Mutating a minibinder against a Cytophagales nucleotidyltransferase

A tyrosine on one of the target's helices marks this site, with a phenylalanine further along the helix and a proline-bearing loop nearby. The target is a nucleotidyltransferase from Cytophagales, possibly one domain of it, and the binder has 71 residues.

Target sequence: MEYNRAILDIFAIFNSSSVNYLIVGGTAVAYYGYSRKSTNNAGKATNKPDLDFWYNPSYENYFKLLNALEQLGKDVTEYREDPSPDPKNSFFRLEFDDYTLDLLPRIKAPLKFNASFAKKNISQYEDIEIPFISLEDLIQDKETFPRQKDINDIEHLRKF

Starting binder: MIKEEVKRYKAKRPDGTIKNVTAYGRKVKNKIYIYIDDNDDESVEKFTLEEIKNLDEETLKTVEEIIAYLQ

The two are predicted to dock like this:
């Protein structure tokens, strides 16, 4: 897989901030040998990458995530000072000119983060570790309430 | 200023099983907030200082150490 520098900086910042996370969605599908263009909800192809990170929704990891978002340029003061954070229901979407980053406290499949994290596939790109959801868990997530593109993804993924 | 502390420990559930727990404390504008993550079932609970009196013995001991550090 090829990553542009902006995406590599995200991985590096998350690693240096000690955020526990897993790459899911279309980027994980591409990692396992099948790539498709990003599409909008109407099924139209786009050129803008859509990155989906499933993060550990523990309180400790949540505040590490806020540190990483601050390094990515987000003003996180409101979240840091919230006396009643709710990480399990905290979804983030960061829109950039050339990519979208979605941060998810859960995925569609009824999987627990720590169990999936123990099964992760770590890819090395240069000196950057990139943690992917396991193939088994990726397929299970795609099988949960699948759209047509999820069915297509499952067909290709099962060839491995 | 935000001050924080984290401790990881093992505690026994009422049914005798062992849980792996993370206790996380934050001091925000002179108020202390305690968060308890049961890492095995991924449940999280939020406590005020008044509510901590009813915690299991191992959690209460750990939380008291965090509070002492944050004060």
């Amino acid at each position: 897989m090829e990553y542009n520098r902006a995406i590599l900086d995200i991985f590096a910042i998350f690693n240096s901030s000690s955020v526990n996370y897993l790459i899911v969605g279309g980027t994980a599908v591409a990692y396992y040998g099948y790539s498709r263009k990003s599409t909008n909800n109407a099924g139209k192809a786009t050129n803008k990458p859509d990155l989906d990170f499933w993060y550990n929704p523990s309180y400790e990891n949540y505040f590490k995530l806020l540190n990483a978002l601050e390094q990515l340029g987000k003003d996180v003061t409101e979240y840091r000072e919230d006396p009643s954070p709710d990480p399990k229901n905290s979804f983030f979407r960061l829109e950039f000119d050339d990519y979208t980053l979605d941060l998810l406290p859960r995925i569609k499949a009824p999987l627990k983060f720590n169990a999936s994290f123990a099964k992760k596939n770590i890819s090395q790109y240069e000196d950057i570790e990139i943690p992917f959801i396991s193939l088994e868990d990726l397929i299970q997530d795609k099988e949960t309430f699948p759209r047509q593109k999820d069915i297509n993804d499952i067909e290709h993924l099962r060839k491995f | 200023m935000i001050k924080e502390e984290v401790k990881r420990y093992k505690a026994k559930r009422p049914d005798g099983t062992i849980k792996n727990v993370t206790a996380y404390g934050r001091k925000v504008k002179n108020k202390i907030y305690i968060y308890i993550d049961d890492n095995d079932d991924e449940s999280v609970e939020k406590f005020t200082l008044e509510e901590i009196k009813n915690l299991d013995e191992e959690t209460l001991k750990t939380v008291e150490e965090i509070i002492a550090y944050l004060q």

That tyrosine is Y59, and the binder faces it with a four-stranded sheet. Every structure and binding outcome here is a computer prediction, with nothing measured. Each variant is built on the reference, the best design so far, and compared with it. Mutations always name binder residues.

1. The Y33L, E42L variant is predicted to bind about as well as the reference, the starting design. On strand 3, Y33 rests against target P83, which leucine only grazes. On strand 4, E42 hydrogen-bonds with target K88 and the backbone of F113 and N114, while leucine merely brushes K88. Binder Y24 gains contact with target E60, but the contacts do not explain why the losses cost so little. Neither mutation is kept.

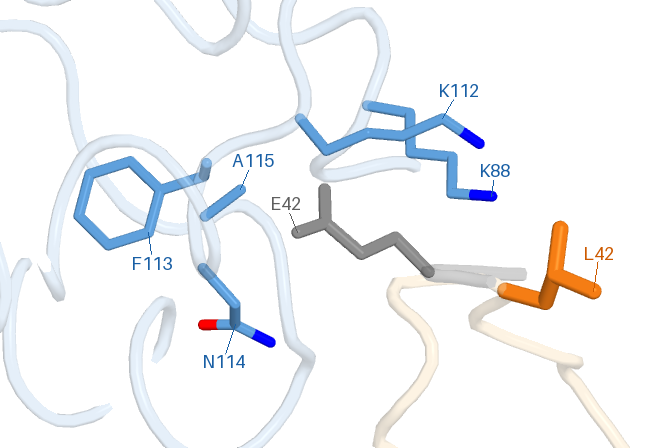
E42L is shown with target K88 and K112 to A115, with the old side chain gray, the new one orange and target residues blue. Only one of the repeated predictions is pictured each time, with dashes for its possible hydrogen bonds; a bond that most other predictions lack is treated as absent in the text.

2. With R26F and E45M, predicted engagement with the target fades, and the reference stands. R26, on strand 2, lies against target F63 and hydrogen-bonds to the backbone of R80, while E45, on strand 4, only skims Y59. The variant cannot be placed reliably. Phenylalanine cannot donate arginine's hydrogen bond, a plausible cause, though E45M may contribute.

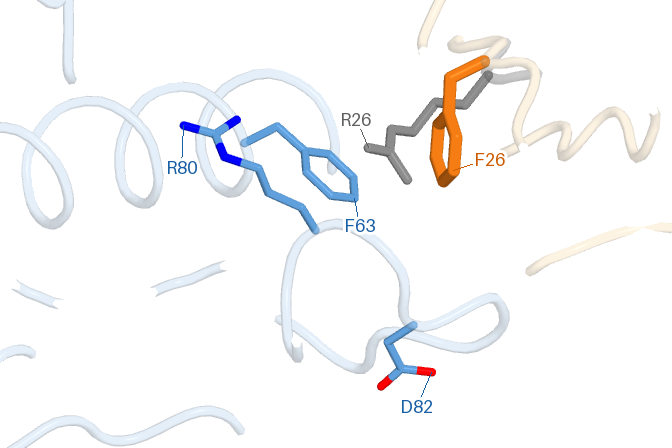
R26F, laid onto the earlier design's pose, is shown with target F63, R80 and D82.

3. Relative to the reference, I2A with R26V is expected to bind worse, and both are dropped. Loop residue I2 leans on target R80, so both mutations shorten side chains that meet that residue. No dependable pose emerges. Valine, like phenylalanine, lacks a side-chain donor, which again suggests a role for R26 without isolating it.

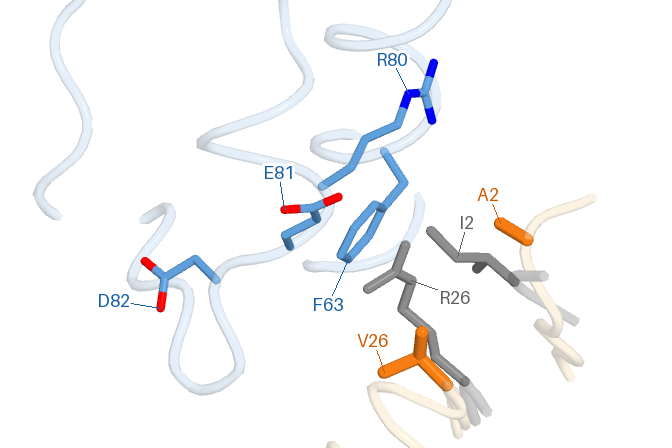
R26V and I2A are shown with target F63, R80, E81 and D82.

4. The K46F variant is predicted to bind more avidly than the reference. Lysine at this strand 4 position hardly reaches target Y59 and S84, whereas phenylalanine settles against P83 and S84. Aromatic rings pair well with proline, so the gain plausibly comes from covering this loop. K46F joins the reference.

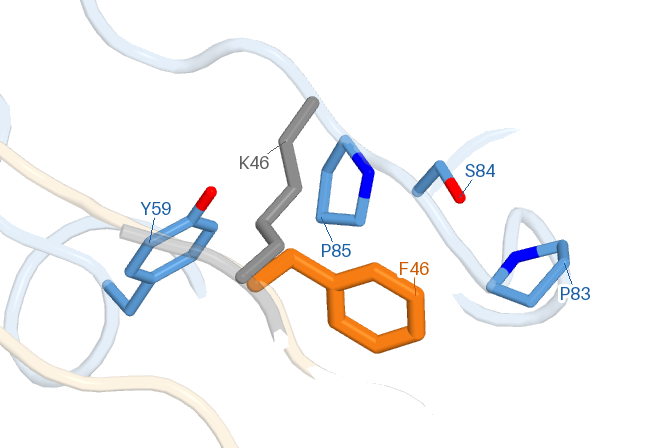
K46F is shown with target Y59, P83, S84 and P85.

5. With T22K and Y35F, modelled engagement fades sharply, so neither is kept. T22, on strand 2, just reaches target E60, and Y35, on strand 3, nestles among Y59, F63 and P85. The variant's placement is uncertain. Either the lost hydroxyl or the long new lysine could be responsible.

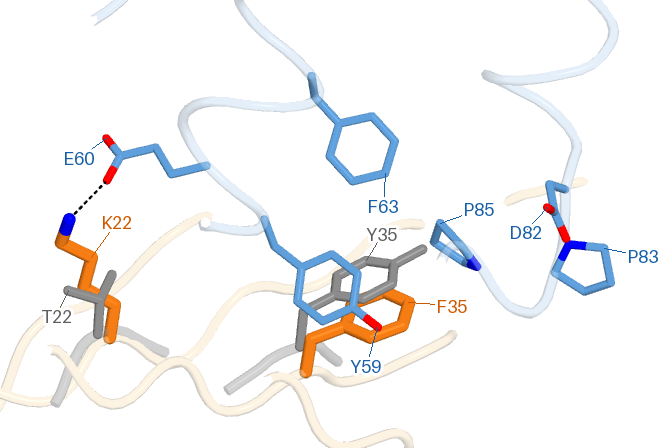
Y35F and T22K are shown with target Y59, E60, F63, D82, P83 and P85.

6. Relative to the reference, R8N with Y35I is predicted to bind far worse and is set aside. R8, on strand 1, forms a salt bridge with target E60 that neutral asparagine cannot reproduce. Isoleucine replaces the broad ring of Y35 with a short, branched side chain. With no trustworthy pose, the two effects cannot be separated.

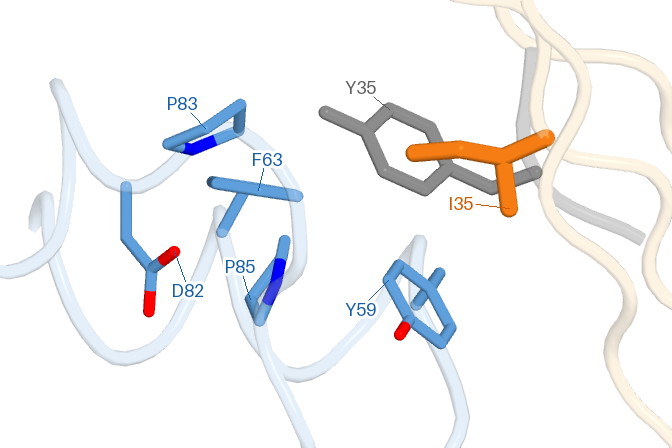
Y35I is shown with target Y59, F63, D82, P83 and P85.

7. The V44T, E58D variant is expected to bind far more avidly than the reference. On strand 4, threonine touches target Y59 and K88 just as valine does, keeping the branched shape while adding a hydroxyl. Binder position 58, on helix 2, makes no lasting target contact with either side chain. Binder V28 now meets target E81, but these changes do not account for so large a gain. Both mutations enter the reference, with the credit unassigned.

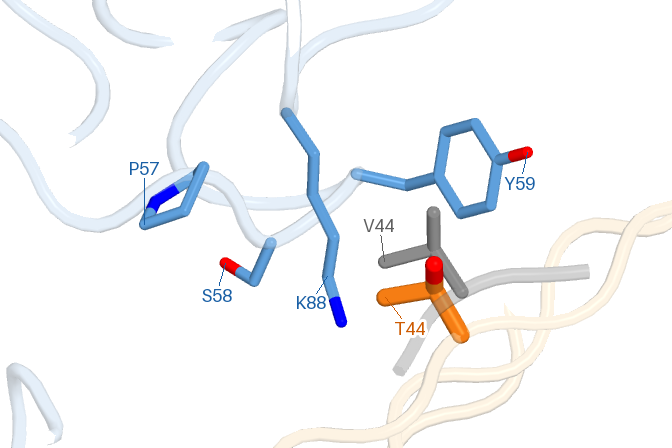
V44T is shown with target P57, S58, Y59 and K88.

8. The V6L variant's computed engagement remains steady. From strand 1, the longer leucine presses against target E60, which valine scarcely reaches, but binder Y24 loses its contact with E60. One contact seems to replace another, and the reference keeps valine.

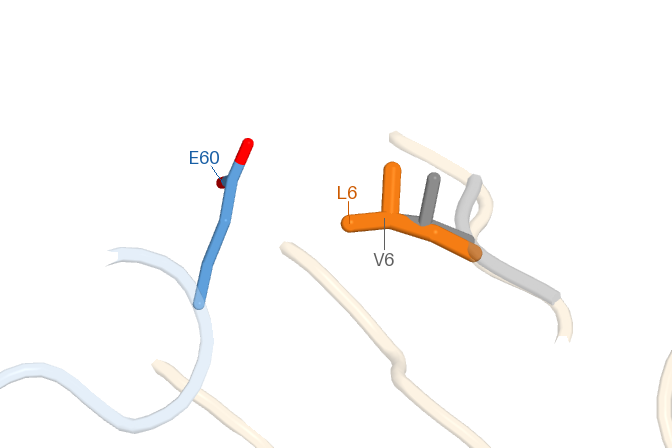
V6L is shown with target E60.

9. Relative to the reference, E42N with E45Q is expected to bind far worse and is discarded. N42 keeps hydrogen bonds with target K88 and N114 and adds one to N56, but loses K112 and F113. Q45 skims Y59 as E45 does. Binder D41 also loses its backbone hydrogen bond to target K112, and Y24 leaves E60. A looser hold near K112 may matter, yet leucine at 42 gives up more in variant 1 at no apparent cost, so the cause stays open.

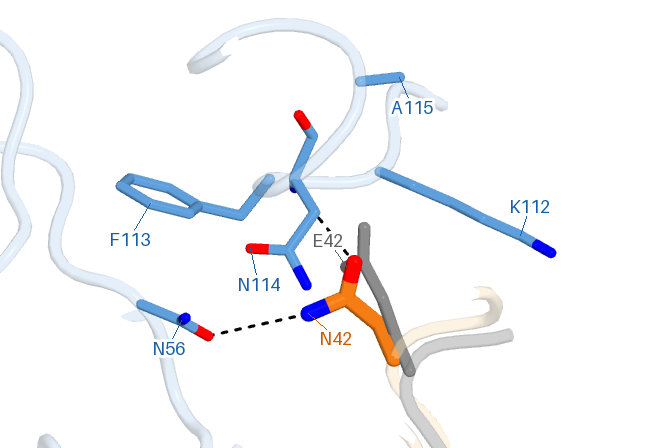
E42N is shown with target N56, K112, F113, N114 and A115.

10. The Y35F, N39G variant is predicted to bind far less avidly than the reference, which stays. Y35 now sits against target Y59, F63 and P83 and hydrogen-bonds to the P83 backbone, a bond that phenylalanine's side chain cannot make. Loop residue N39 bonds to target N114 through its own backbone, which glycine may make too flexible. No reliable pose is found to test either idea.

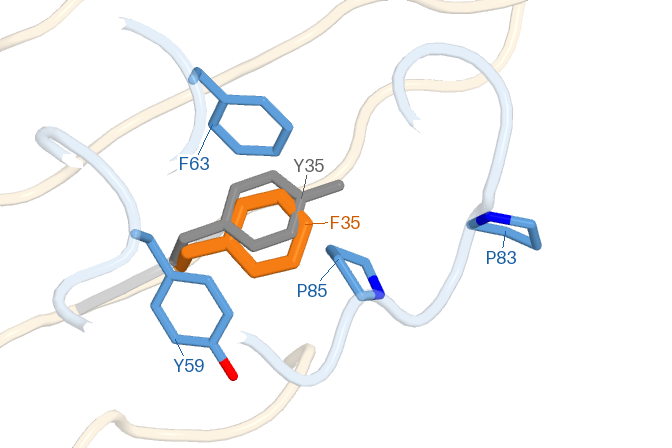
Y35F is shown with target Y59, F63, P83 and P85.

11. The S43T variant's engagement is expected to remain steady. Both side chains at this strand 4 position only brush target K88, so the extra methyl group apparently has little to do. The reference keeps serine.

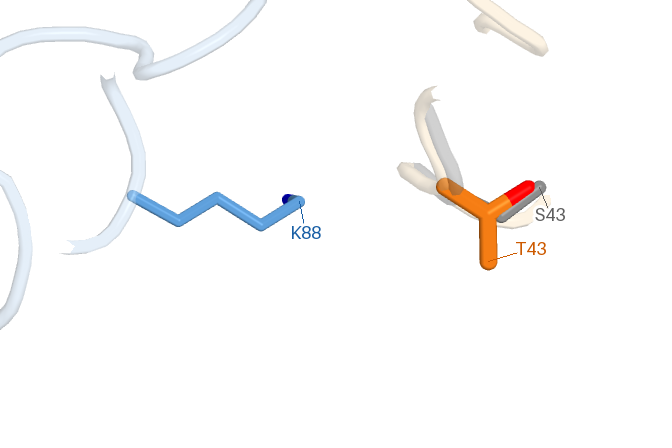
S43T is shown with target K88.

12. Relative to the reference, Y35M is predicted to bind worse and is not kept. Methionine still touches target Y59 and F63, but trades P83 for P85 and loses the hydrogen bond. Binder I2 replaces V28 against target E81. This single mutation suggests that nonpolar bulk cannot substitute for tyrosine's ring and hydroxyl, consistent with every earlier replacement of Y35.

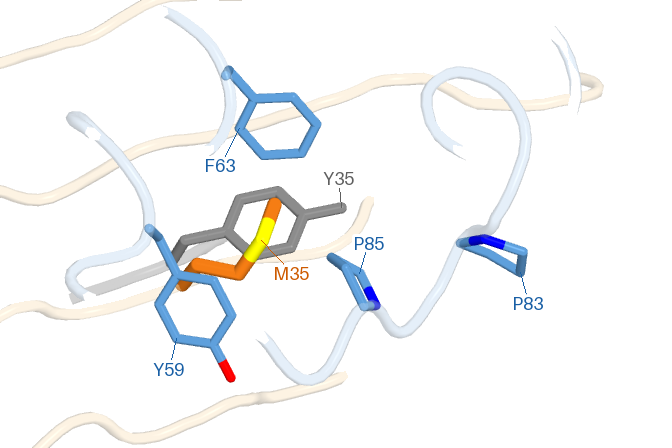
Y35M is shown with target Y59, F63, P83 and P85.

13. The I36L, D37A variant is expected to bind far less avidly than the reference, and both strand 3 mutations are dropped. I36 hardly touches target Y59. D37 lies against S58 and Y59 and hydrogen-bonds to the backbone of Y59 and E60, despite sharing E60's charge. Aspartate suits exposed backbone NH groups near the start of a helix, and alanine's methyl cannot accept such bonds. The variant has no dependable pose to confirm this explanation.

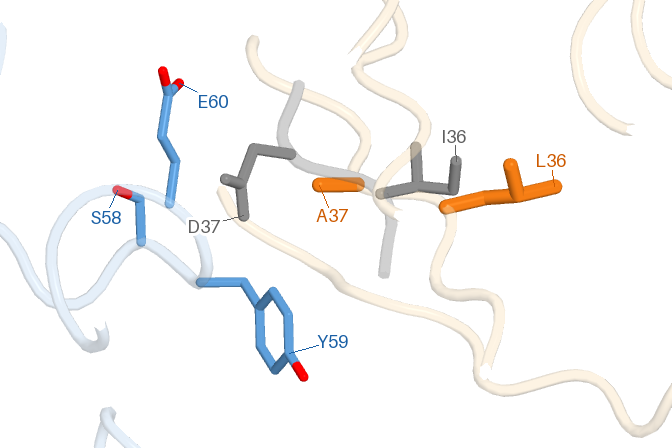
D37A and I36L are shown with target S58, Y59 and E60.

14. With I36L alone, predicted engagement fades, and isoleucine stays. Either residue only grazes target Y59, and binder F46 even gains contact with it, so the contacts do not explain the loss. Isoleucine's branched shape may support the strand better. The drop is smaller than in variant 13, suggesting that D37A adds a cost of its own.

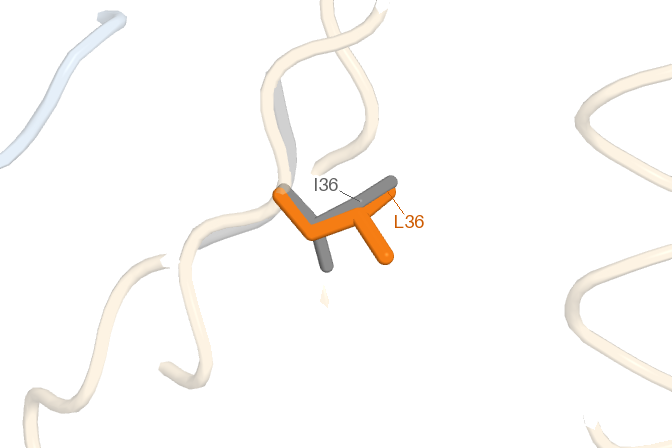
I36L is shown, with no target residue close enough to be drawn.

15. Relative to the reference, T44N is expected to bind worse and is set aside. Asparagine keeps contact with target Y59 and K88 and adds a hydrogen bond to the P57 backbone, while binder D37 no longer sits close to the like charge of target E60. These apparent advantages are not enough. Threonine's compact, branched shape may suit the strand better.

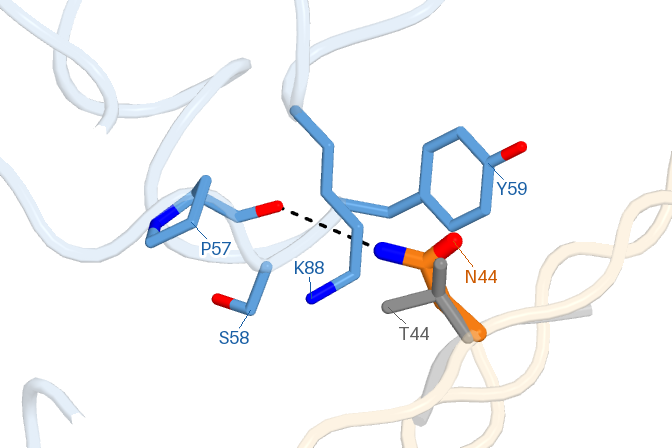
T44N is shown with target P57, S58, Y59 and K88.

16. The Y24I, E45H variant is predicted to bind more avidly than the reference. On strand 2, isoleucine keeps tyrosine's contacts with target E60 and F63 and also reaches Y59, while H45 skims Y59 as glutamate does. Binder E42 gains a hydrogen bond to target N114, and I2 leaves R80. A snugger nonpolar fit at 24 is plausible, although removing the charge at 45 could also help. Both mutations join the reference.

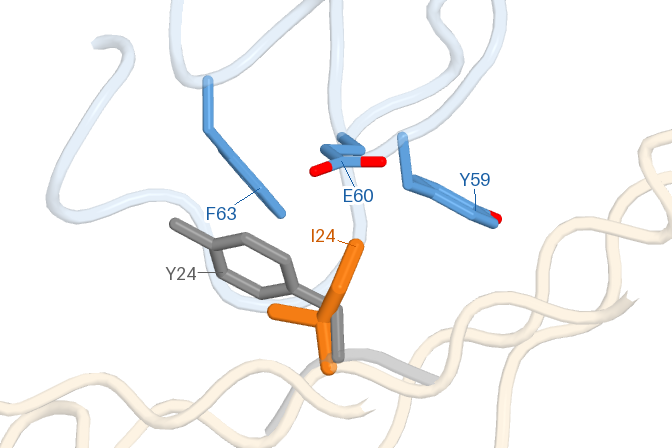
Y24I is shown with target Y59, E60 and F63.

This last reference is the best design overall. It carries Y24I, V44T, E45H, K46F and E58D, has a confidently modelled interface, and is predicted to bind far better than the start.

Final binder: MIKEEVKRYKAKRPDGTIKNVTAIGRKVKNKIYIYIDDNDDESTHFFTLEEIKNLDEDTLKTVEEIIAYLQ

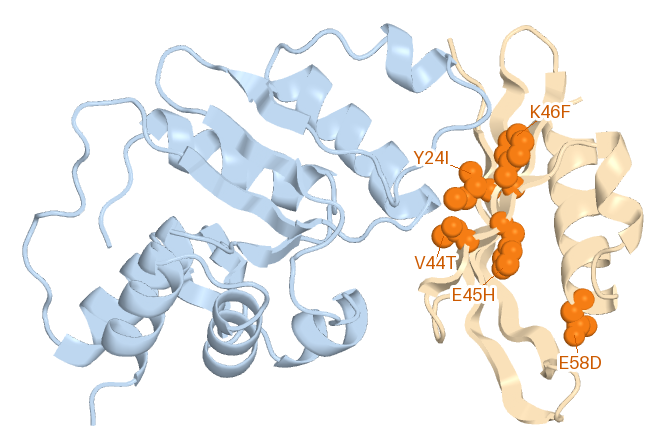
The final complex is shown with the target pale blue, the binder pale orange and the side chains that differ from the start as orange spheres.

For this target, the predictions favor a sheet that covers Y59, F63 and the P83 loop. The best-supported choices on the binder are tyrosine at 35, offering a ring and a hydrogen bond, and phenylalanine at 46, against target P83 and S84. Branched side chains are favored at 36 (isoleucine) and 44 (threonine). Isoleucine at 24 and threonine at 44 arrive alongside E45H and E58D respectively, so those pairs are best kept together.

Around this center, the predictions favor keeping binder D37 against the backbone of target Y59 and E60, R26 reaching the R80 backbone, and R8 paired with E60, though none is mutated alone. Binder N39, D41 and E42 hold the target's K112 to N114 stretch, with mixed evidence on how much E42 matters. The modest changes at 6 and 43 bring no predicted gain. The results argue against replacing Y35, removing the polar groups that reach the target's backbone, or assuming that an added hydrogen bond improves predicted binding.